The starting design is a nanobody modelled against a bacterial antitoxin, possibly just one domain of it, with CDR1 and CDR2 lying along a helix and CDR3 reaching toward a neighbouring loop.

Target: MMNNFYYWLQRELEQELSKVYKKIHRTAIFRDRFYIWFLNNEDSISIPLNVMKSIYDNGKSIKELSSLIDDAYLARIKK

Starting design: QVQLVESGGGLVQPGGSLRLSCAASGFTFSDYRMGWFRQDPGKEREFVAALSSSGGAAAYADSVKGRFTISRDNAKNTLYLQMNNPKPEDTAVYYCARYKYYGDPRDPDGVAYWGQGTQVTVSS

This is the structural model for those sequences.
């Protein structure tokens, strides 16, 4: 059985995020980062797992997670 | 009810500056990516800039990079566009935008709410 943090990342999180974003195409964990692909964008964004763990430990705030995702996405569009 | 009210438009000389404001109400402003678009009559709305909900990351159209700066004050529920060194081709109606999802910010189909617009005219 995966621990509760990994269960949240792999099973629960997509449902929570879909309330705010277009349908998430997929997610993955690779080299200490959590990756998210969106259906209308071929590029992934990624967030360090330790940052995801902090969000998990601090009540799984969708607001905090959405802010991090948005910051990462806009940074890839180039300033 | 969601409202976005732009202000600060007007006539500006090339090389001058102008700051647009968008007062937001009816929603939790700090939760949303916001943006600016502009439109000439008979044309589609053109992306100008977008700013993340925190204000920590911004994206700009190539035509305005280095001249315009998007910012927000989440305590005042206000979005800004600082327009430095405006050019005649920047003449347009400028619209404040609240996004419905956080895909590509340049796609107007991602916008849920638009303001009424404010006219900016850069003298020739």
């Amino acid at each position: 059985m995966m621990n509760n943090f990994y269960y949240w990342l792999q099973r629960e999180l997509e449902q929570e995020l879909s309330k705010v974003y277009k349908k998430i195409h997929r997610t993955a964990i690779f080299r200490d980062r959590f990756y998210i692909w969106f259906l209308n964008n071929e590029d992934s964004i990624s967030i360090p797992l330790n940052v995801m763990k902090s969000i998990y430990d601090n009540g799984k705030s969708i607001k905090e997670l959405s802010s991090l995702i948005d910051d990462a996405y806009l940074a890839r569009i180039k300033k | 009810q969601v409202q976005l009210v732009e202000s600060g438009g007007g006539l500006v000389q090339p090389g001058g500056s102008l700051r647009l404001s968008c007062a937001a109400s009816g929603f939790t402003f700090s939760d949303y990516r916001m943006g600016w678009f502009r439109q000439d009559p008979g044309k589609e709305r053109e992306f100008v800039a977008a700013l993340s909900s925190s204000g920590g990351a911004a994206a700009y159209a190539d035509s305005v990079k280095g001249r315009f700066t998007i910012s927000r004050d989440n305590a005042k529920n206000t979005l800004y566009l600082q327009m430095n060194n405006p050019k005649p081709e920047d003449t347009a109606v400028y619209y404040c935008a609240r996004y419905k999802y956080y895909g590509d910010p340049r796609d107007p189909d991602g916008v849920a709410y638009w303001g009424q617009g404010t006219q900016v005219t850069v003298s020739s």

Numbering runs sequentially along each chain, without an antibody scheme. The structures are computed, and every change in binding reflects a prediction rather than a measurement.

On the target's helix, Lys63 and Asp70 form salt bridges with the binder's Asp31 and Arg33, while the CDR2 serines hydrogen-bond to Asp70 and Asp71. The binder's Tyr101 and Tyr102 cover the target's Val20 to Lys22, and its Pro105 rests on Leu74 and Ile77. This design is the first template, the running best on which each variant is built.

We begin in CDR3 with G103P/D104I. The binder's Gly103 grazes the target's Tyr73, and Asp104 hydrogen-bonds to that tyrosine through its backbone. This variant is predicted to bind worse. It has no reliable pose; proline and a branched neighbour may restrict the loop, but their effects cannot be separated.

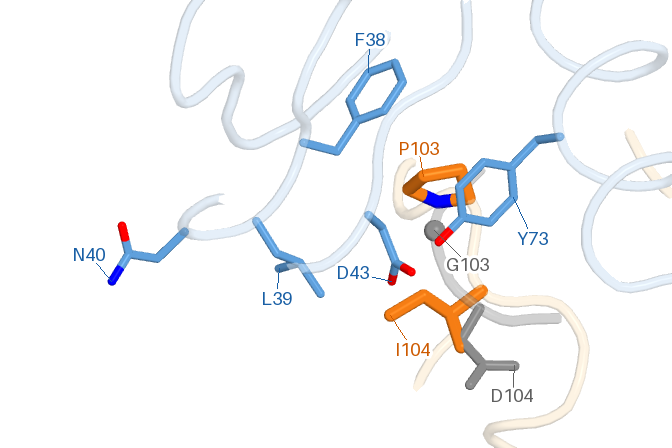
G103P/D104I near the target's Phe38, Leu39, Asp43 and Tyr73, with old side chains gray, new ones orange and target residues blue. The close-ups each come from a single predicted structure, whose polar contacts are dashed; only those that persist from model to model count as bonds in the text.

D104R alone reverses the charge of the residue whose backbone meets the target's Tyr73. For predicted binding, it is harmful. The model cannot settle on a placement, so no contacts explain why arginine fares poorly in this template.

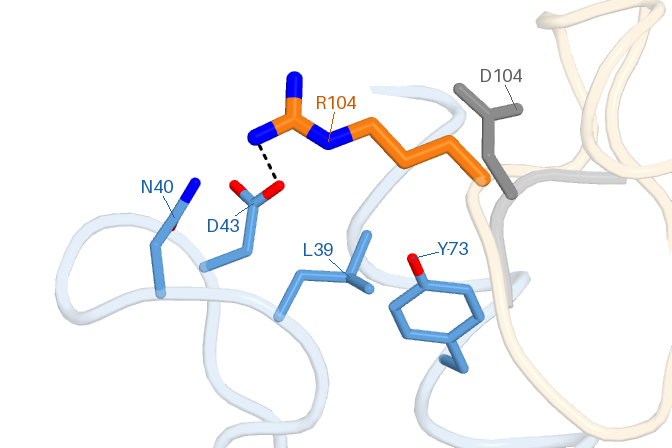
D104R beside the target's Leu39, Asn40, Asp43 and Tyr73.

R33Y/S53R/D104S touches all three CDRs. The binder's Arg33 pairs with Asp70 and lies against Leu74, Ser53 makes a backbone hydrogen bond to Asp70, and Asp104 makes its own to Tyr73. With these substitutions, the target is expected to be held more weakly. The pose is uncertain, and losing the Arg33 salt bridge is one of several possible causes.

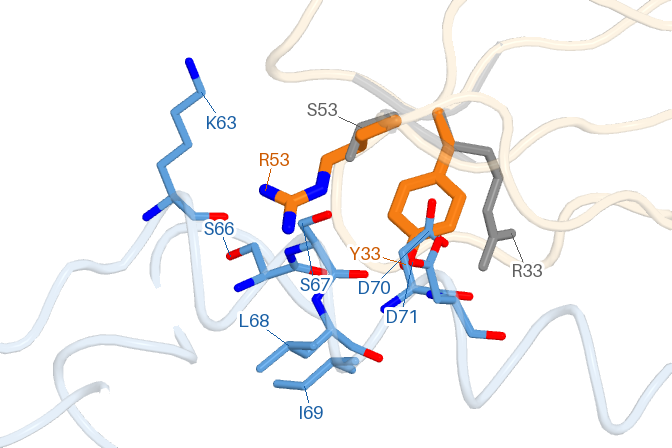
R33Y and S53R, laid onto the template's pose, by the target's Ser67, Asp70 and Asp71.

S54P/R106H replaces a CDR2 serine that hydrogen-bonds to the target's Asp71 and a CDR3 arginine that just brushes Ile77. The pair is predicted to make the binder neither tighter nor looser, and the template stays. Pro54 packs against Ser67 and Asp71, while His106 finds no lasting partner. The backbones of the binder's Gly56 and Ala57 now bond to Asp71, and Ala57 touches Ala75, perhaps offsetting the loss of the serine's bond and of Asp104's bond to Tyr73.

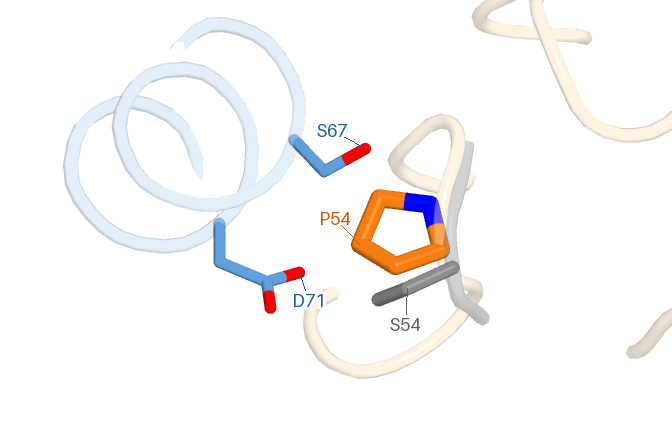
S54P with the target's Ser67 and Asp71.

D104F puts an aromatic ring on the CDR3 residue bonded to the target's Tyr73. The prediction is poorer binding. No dependable pose emerges, and since the original bond uses the backbone, the contacts do not explain the loss.

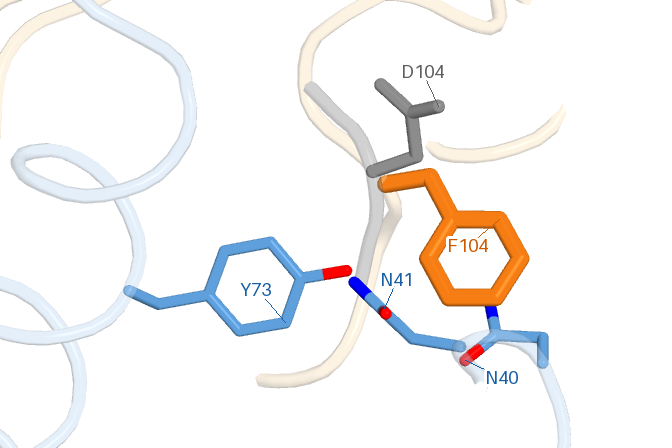
D104F, laid onto the template's pose, near the target's Asn40, Asn41 and Tyr73.

R33Y by itself exchanges the CDR1 arginine that meets the target's Asp70 and Leu74. The substitution is detrimental to modelled binding. The complex becomes ill defined, probably because tyrosine, though able to pack against a leucine, cannot supply a positive charge to Asp70.

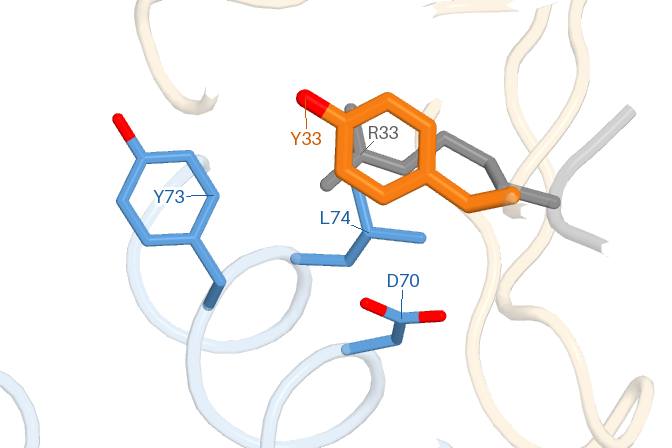
R33Y facing the target's Asp70, Tyr73 and Leu74.

P105R changes the CDR3 proline resting on the target's Leu74 and Ile77. Were it adopted, the predicted hold on the target would loosen. There is no convincing pose. A compact, nonpolar ring plausibly suits this hydrophobic patch better than a long charged chain, and may also brace the loop.

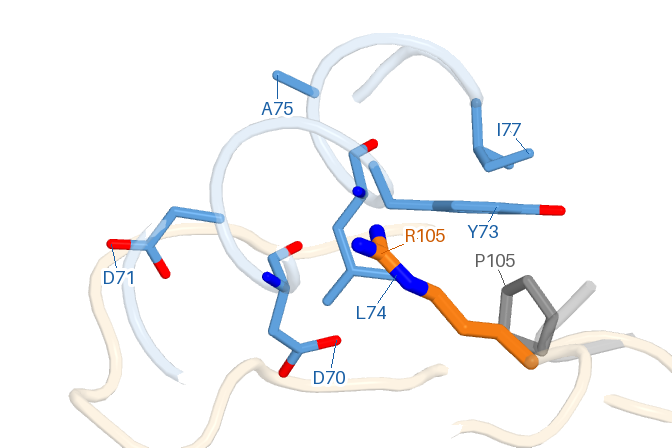
P105R, laid onto the template's pose, by the target's Tyr73, Leu74 and Ile77.

In S52R/Y102G, the binder's Ser52 starts against Asp70 and Asp71, hydrogen-bonding to the latter, while Tyr102 lies on Val20, Tyr21 and Asp70. The model makes this a looser binder than the template. It cannot be placed with confidence: arginine may crowd the serine's site, and glycine removes a large packing surface, so either could be responsible.

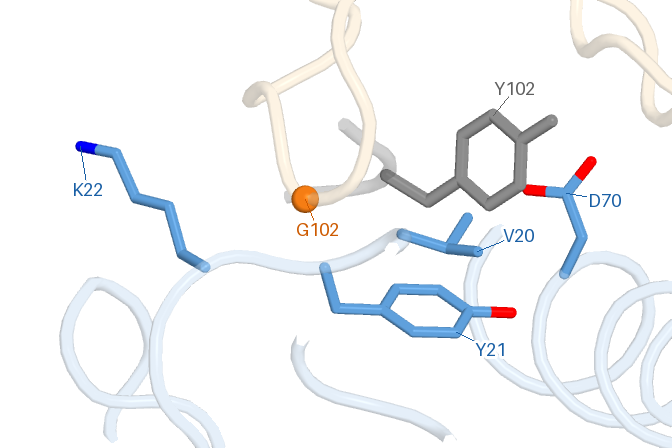
Y102G, laid onto the template's pose, near the target's Val20, Tyr21, Lys22 and Asp70.

R33Y/L51I/S54P alters the binder's partners for Asp70 and Asp71, along with Leu51, which only skims the target's Leu74. This combination is predicted to bind less well. Its pose is unresolved. R33Y is damaging alone and could account for that, leaving little to infer about the other substitutions.

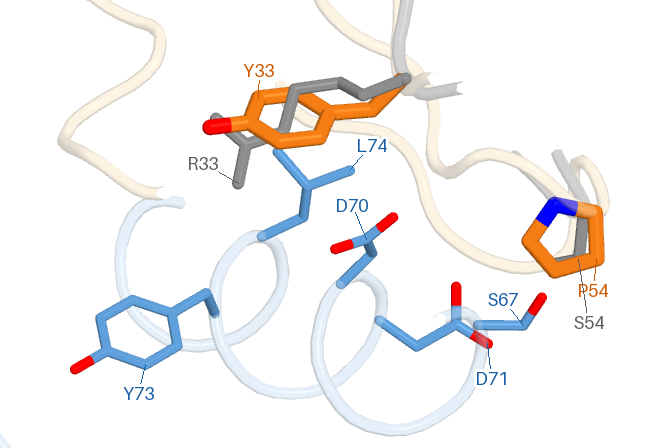
R33Y and S54P along the target's Ser67, Asp70, Asp71 and Leu74.

L51I/S52K stays within CDR2, changing the leucine at the edge of the target's Leu74 and the serine bonded to Asp71. The computed effect on binding is unfavourable. Again no clear placement appears. Both variants with a long cation at position 52 lose ground, suggesting limited room despite the nearby acids, though neither isolates that change.

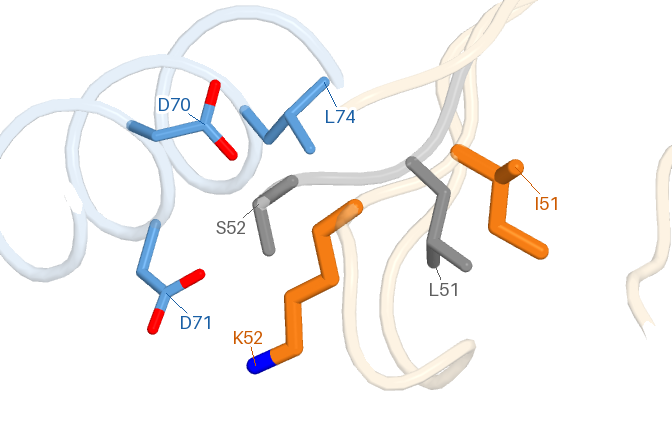
L51I/S52K beside the target's Asp70, Asp71 and Leu74.

R33H/L51W puts rings in place of the binder's Arg33, paired with Asp70, and Leu51, in slight contact with Leu74. The expected result is a weaker grip on the target. No pose is trustworthy. Histidine, shorter and mostly neutral, is probably a poor stand-in for arginine, although tryptophan's bulk could also contribute.

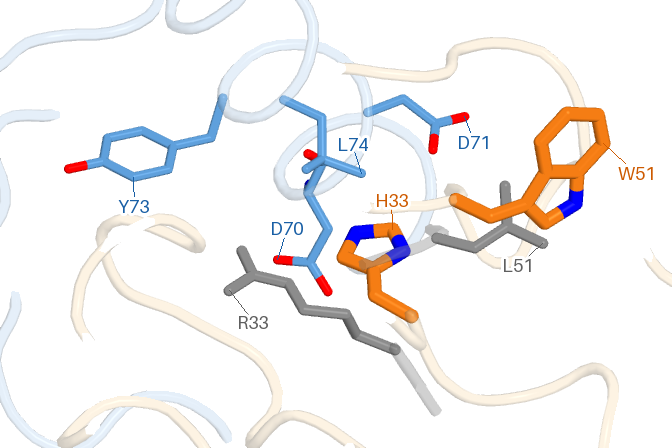
R33H/L51W near the target's Asp70, Asp71, Tyr73 and Leu74.

G103E adds an acidic side chain in CDR3, where glycine hardly reaches the target's Tyr73. It makes for a tighter predicted binder and becomes the template. Glu103 packs against Tyr21 and Lys22 and hydrogen-bonds to the backbone of Lys22 and Lys23, while its own backbone takes over the Tyr73 bond from Asp104. A carboxylate is a good acceptor for exposed backbone amides, so it probably anchors CDR3 to this loop. Elsewhere, the binder's Tyr102 gains a backbone-to-backbone bond with Val20, Ser53 bonds to Ser67, and Ala59 shifts from Ile77 to Leu74.

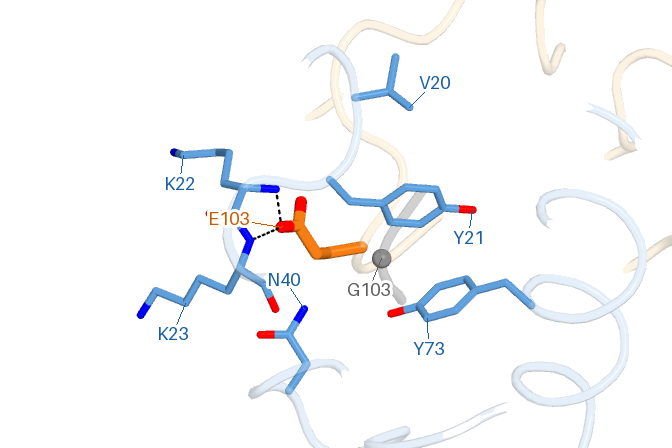
G103E with the target's Tyr21, Lys22, Lys23 and Tyr73.

S54Y/Y102R replaces the binder's serine bonded to Asp71 and the tyrosine lying on Val20, Tyr21 and Asp70. This variant is predicted to bind better, and both substitutions are carried forward. Tyr54 gives up the hydrogen bond and packs against the target's Glu64 and Ser67. Arg102 keeps the old packing and the Val20 backbone bond, adding hydrogen bonds to the side chain and backbone of Ser66 and a salt bridge with Asp70. Arginine seems suited to a site that is partly nonpolar and partly acidic, but the gain belongs to the pair.

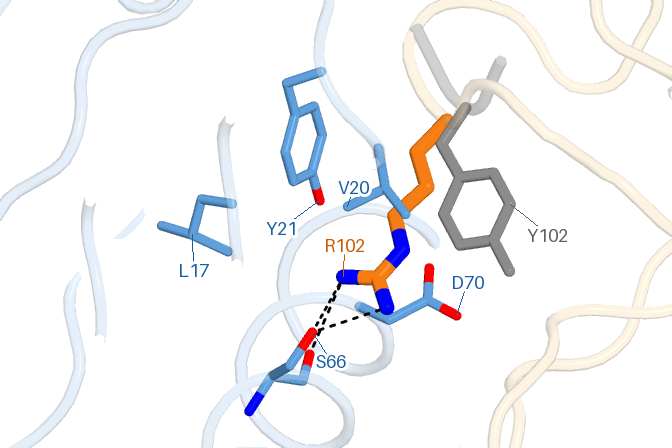
Y102R among the target's Val20, Tyr21, Ser66 and Asp70.

A58M/E103Y changes a CDR2 alanine that grazes the target's Leu74 and the glutamate bonded to the backbone of Lys22 and Lys23. For predicted binding, this is very harmful. The pose is no longer credible. Tyrosine probably cannot reproduce the carboxylate's bonds, though a cost from methionine cannot be excluded.

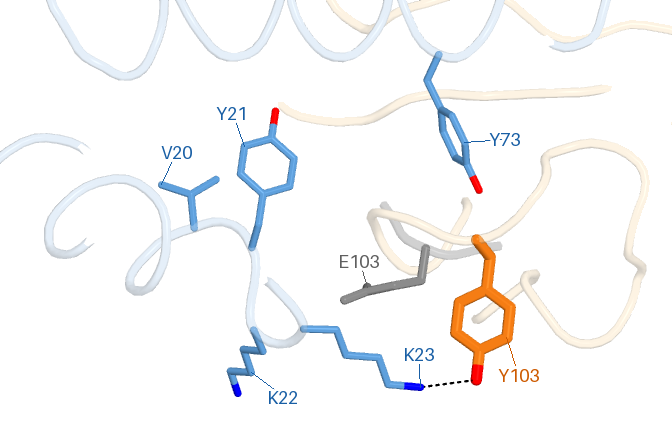
E103Y by the target's Tyr21, Lys22, Lys23 and Tyr73.

R33Y/K100Y/R102Y replaces both binder arginines paired with Asp70, one also bonded to Ser66, plus a CDR3 lysine in marginal contact with the target's Lys19 and Val20. With these changes, the target is expected to be held far more weakly. The model finds no firm placement. Tyrosine at 102 served in earlier templates, so the likelier problem is leaving Asp70 without either positive partner; the part played by Tyr100 is unknown.

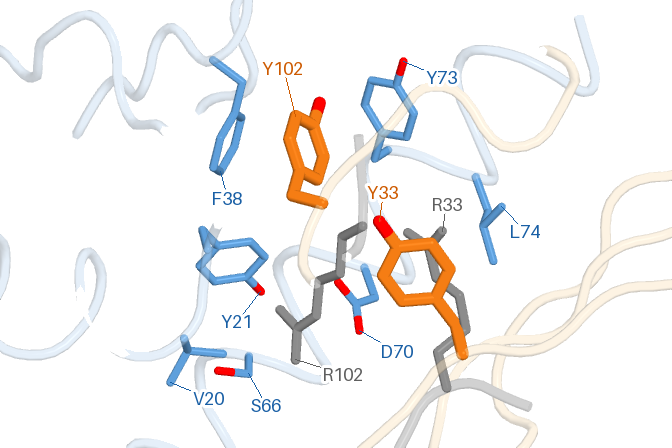
R33Y and R102Y around the target's Val20, Ser66, Asp70 and Leu74.

S53T/G56R/D104R starts from a binder whose Ser53 bonds to Ser67, whose Gly56 scarcely meets Asp71, and whose Asp104 now has no stable contact. The prediction is a tighter binder, which becomes the template. Thr53 keeps the Ser67 bond and adds a backbone bond to Asp70. Arg56 forms salt bridges with Glu64 and Asp71 and a hydrogen bond to Ser67. Arg104 reaches the target's strand residues Glu42 and Asp43, forming salt bridges with both, bonds to Tyr73 through its backbone, and packs on Leu39 and Lys79 despite the lysine's like charge.

Matching these acidic patches apparently outweighs the loss of Arg102's salt bridge and of Ala57's packing on Leu74 and Ala75. D104R was unfavourable in the starting design, so context seems to matter; perhaps Glu103, which now also touches the target's Phe38, holds the loop where arginine can be useful.

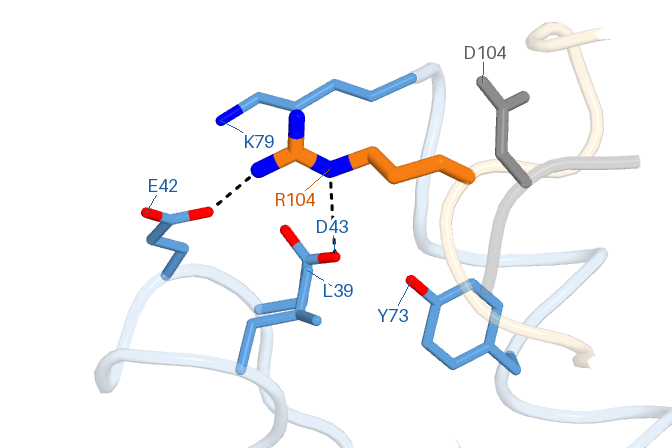
D104R with the target's Leu39, Glu42, Asp43, Tyr73 and Lys79.

R104D returns aspartate to the binder position that pairs with Glu42 and Asp43. The variant is predicted to bind worse, and Arg104 stays. Asp104 makes no persistent contact, and Glu103 loses its packing on Phe38, Leu39 and Tyr73, though it regains the Tyr73 backbone bond and Pro105 touches Ile77 again. This single change supports a real contribution from Arg104 in this template, most likely through charge complementarity.

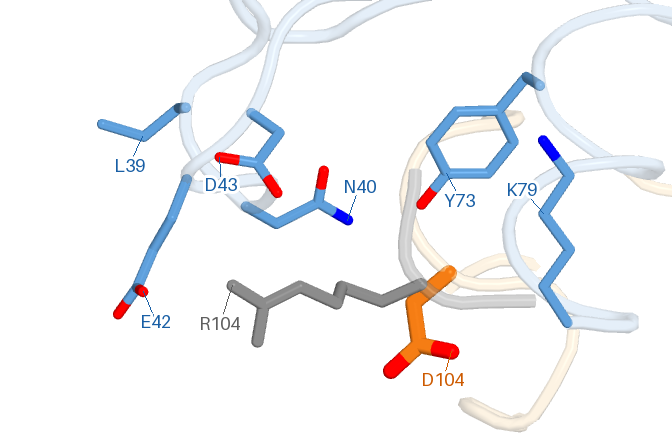
R104D near the target's Leu39, Glu42, Asp43 and Lys79.

The best design overall carries S53T/S54Y/G56R/Y102R/G103E/D104R. It is predicted to bind far better than the start, with a confidently modelled interface.

Final design: QVQLVESGGGLVQPGGSLRLSCAASGFTFSDYRMGWFRQDPGKEREFVAALSTYGRAAAYADSVKGRFTISRDNAKNTLYLQMNNPKPEDTAVYYCARYKYRERPRDPDGVAYWGQGTQVTVSS

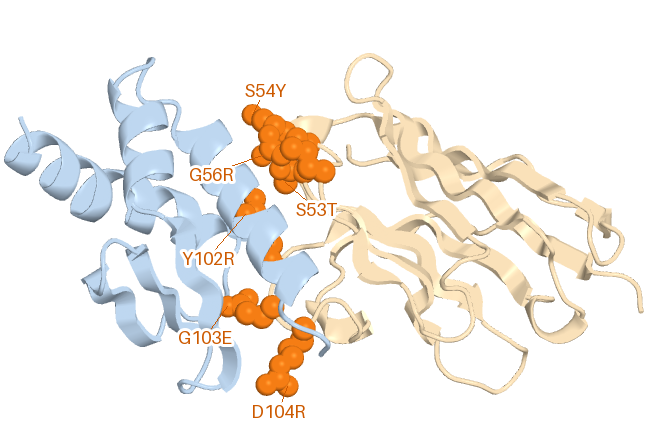
The final complex, target pale blue and binder pale orange, with side chains that differ from the start as orange spheres.

For this target, the predictions favor positive charge placed accurately against its acids: binder Arg33 at Asp70, Arg56 between Glu64 and Asp71, and Arg104 at Glu42 and Asp43, the last helping only once other substitutions are present. They favor glutamate at 103 for the backbone of Lys22 and Lys23, and retain Asp31 opposite Lys63. Small hydroxyl side chains at 52 and 53 fit against the helix, while Tyr54, Tyr101, Arg102 and Pro105 supply packing, with Arg102 also bonding to Ser66.

The predictions argue against tyrosine at 33, arginine at 105 and a return to aspartate at 104. Less certainly, because these came in combinations, they discourage histidine at 33, long cations at 52, glycine at 102, and proline or tyrosine at 103.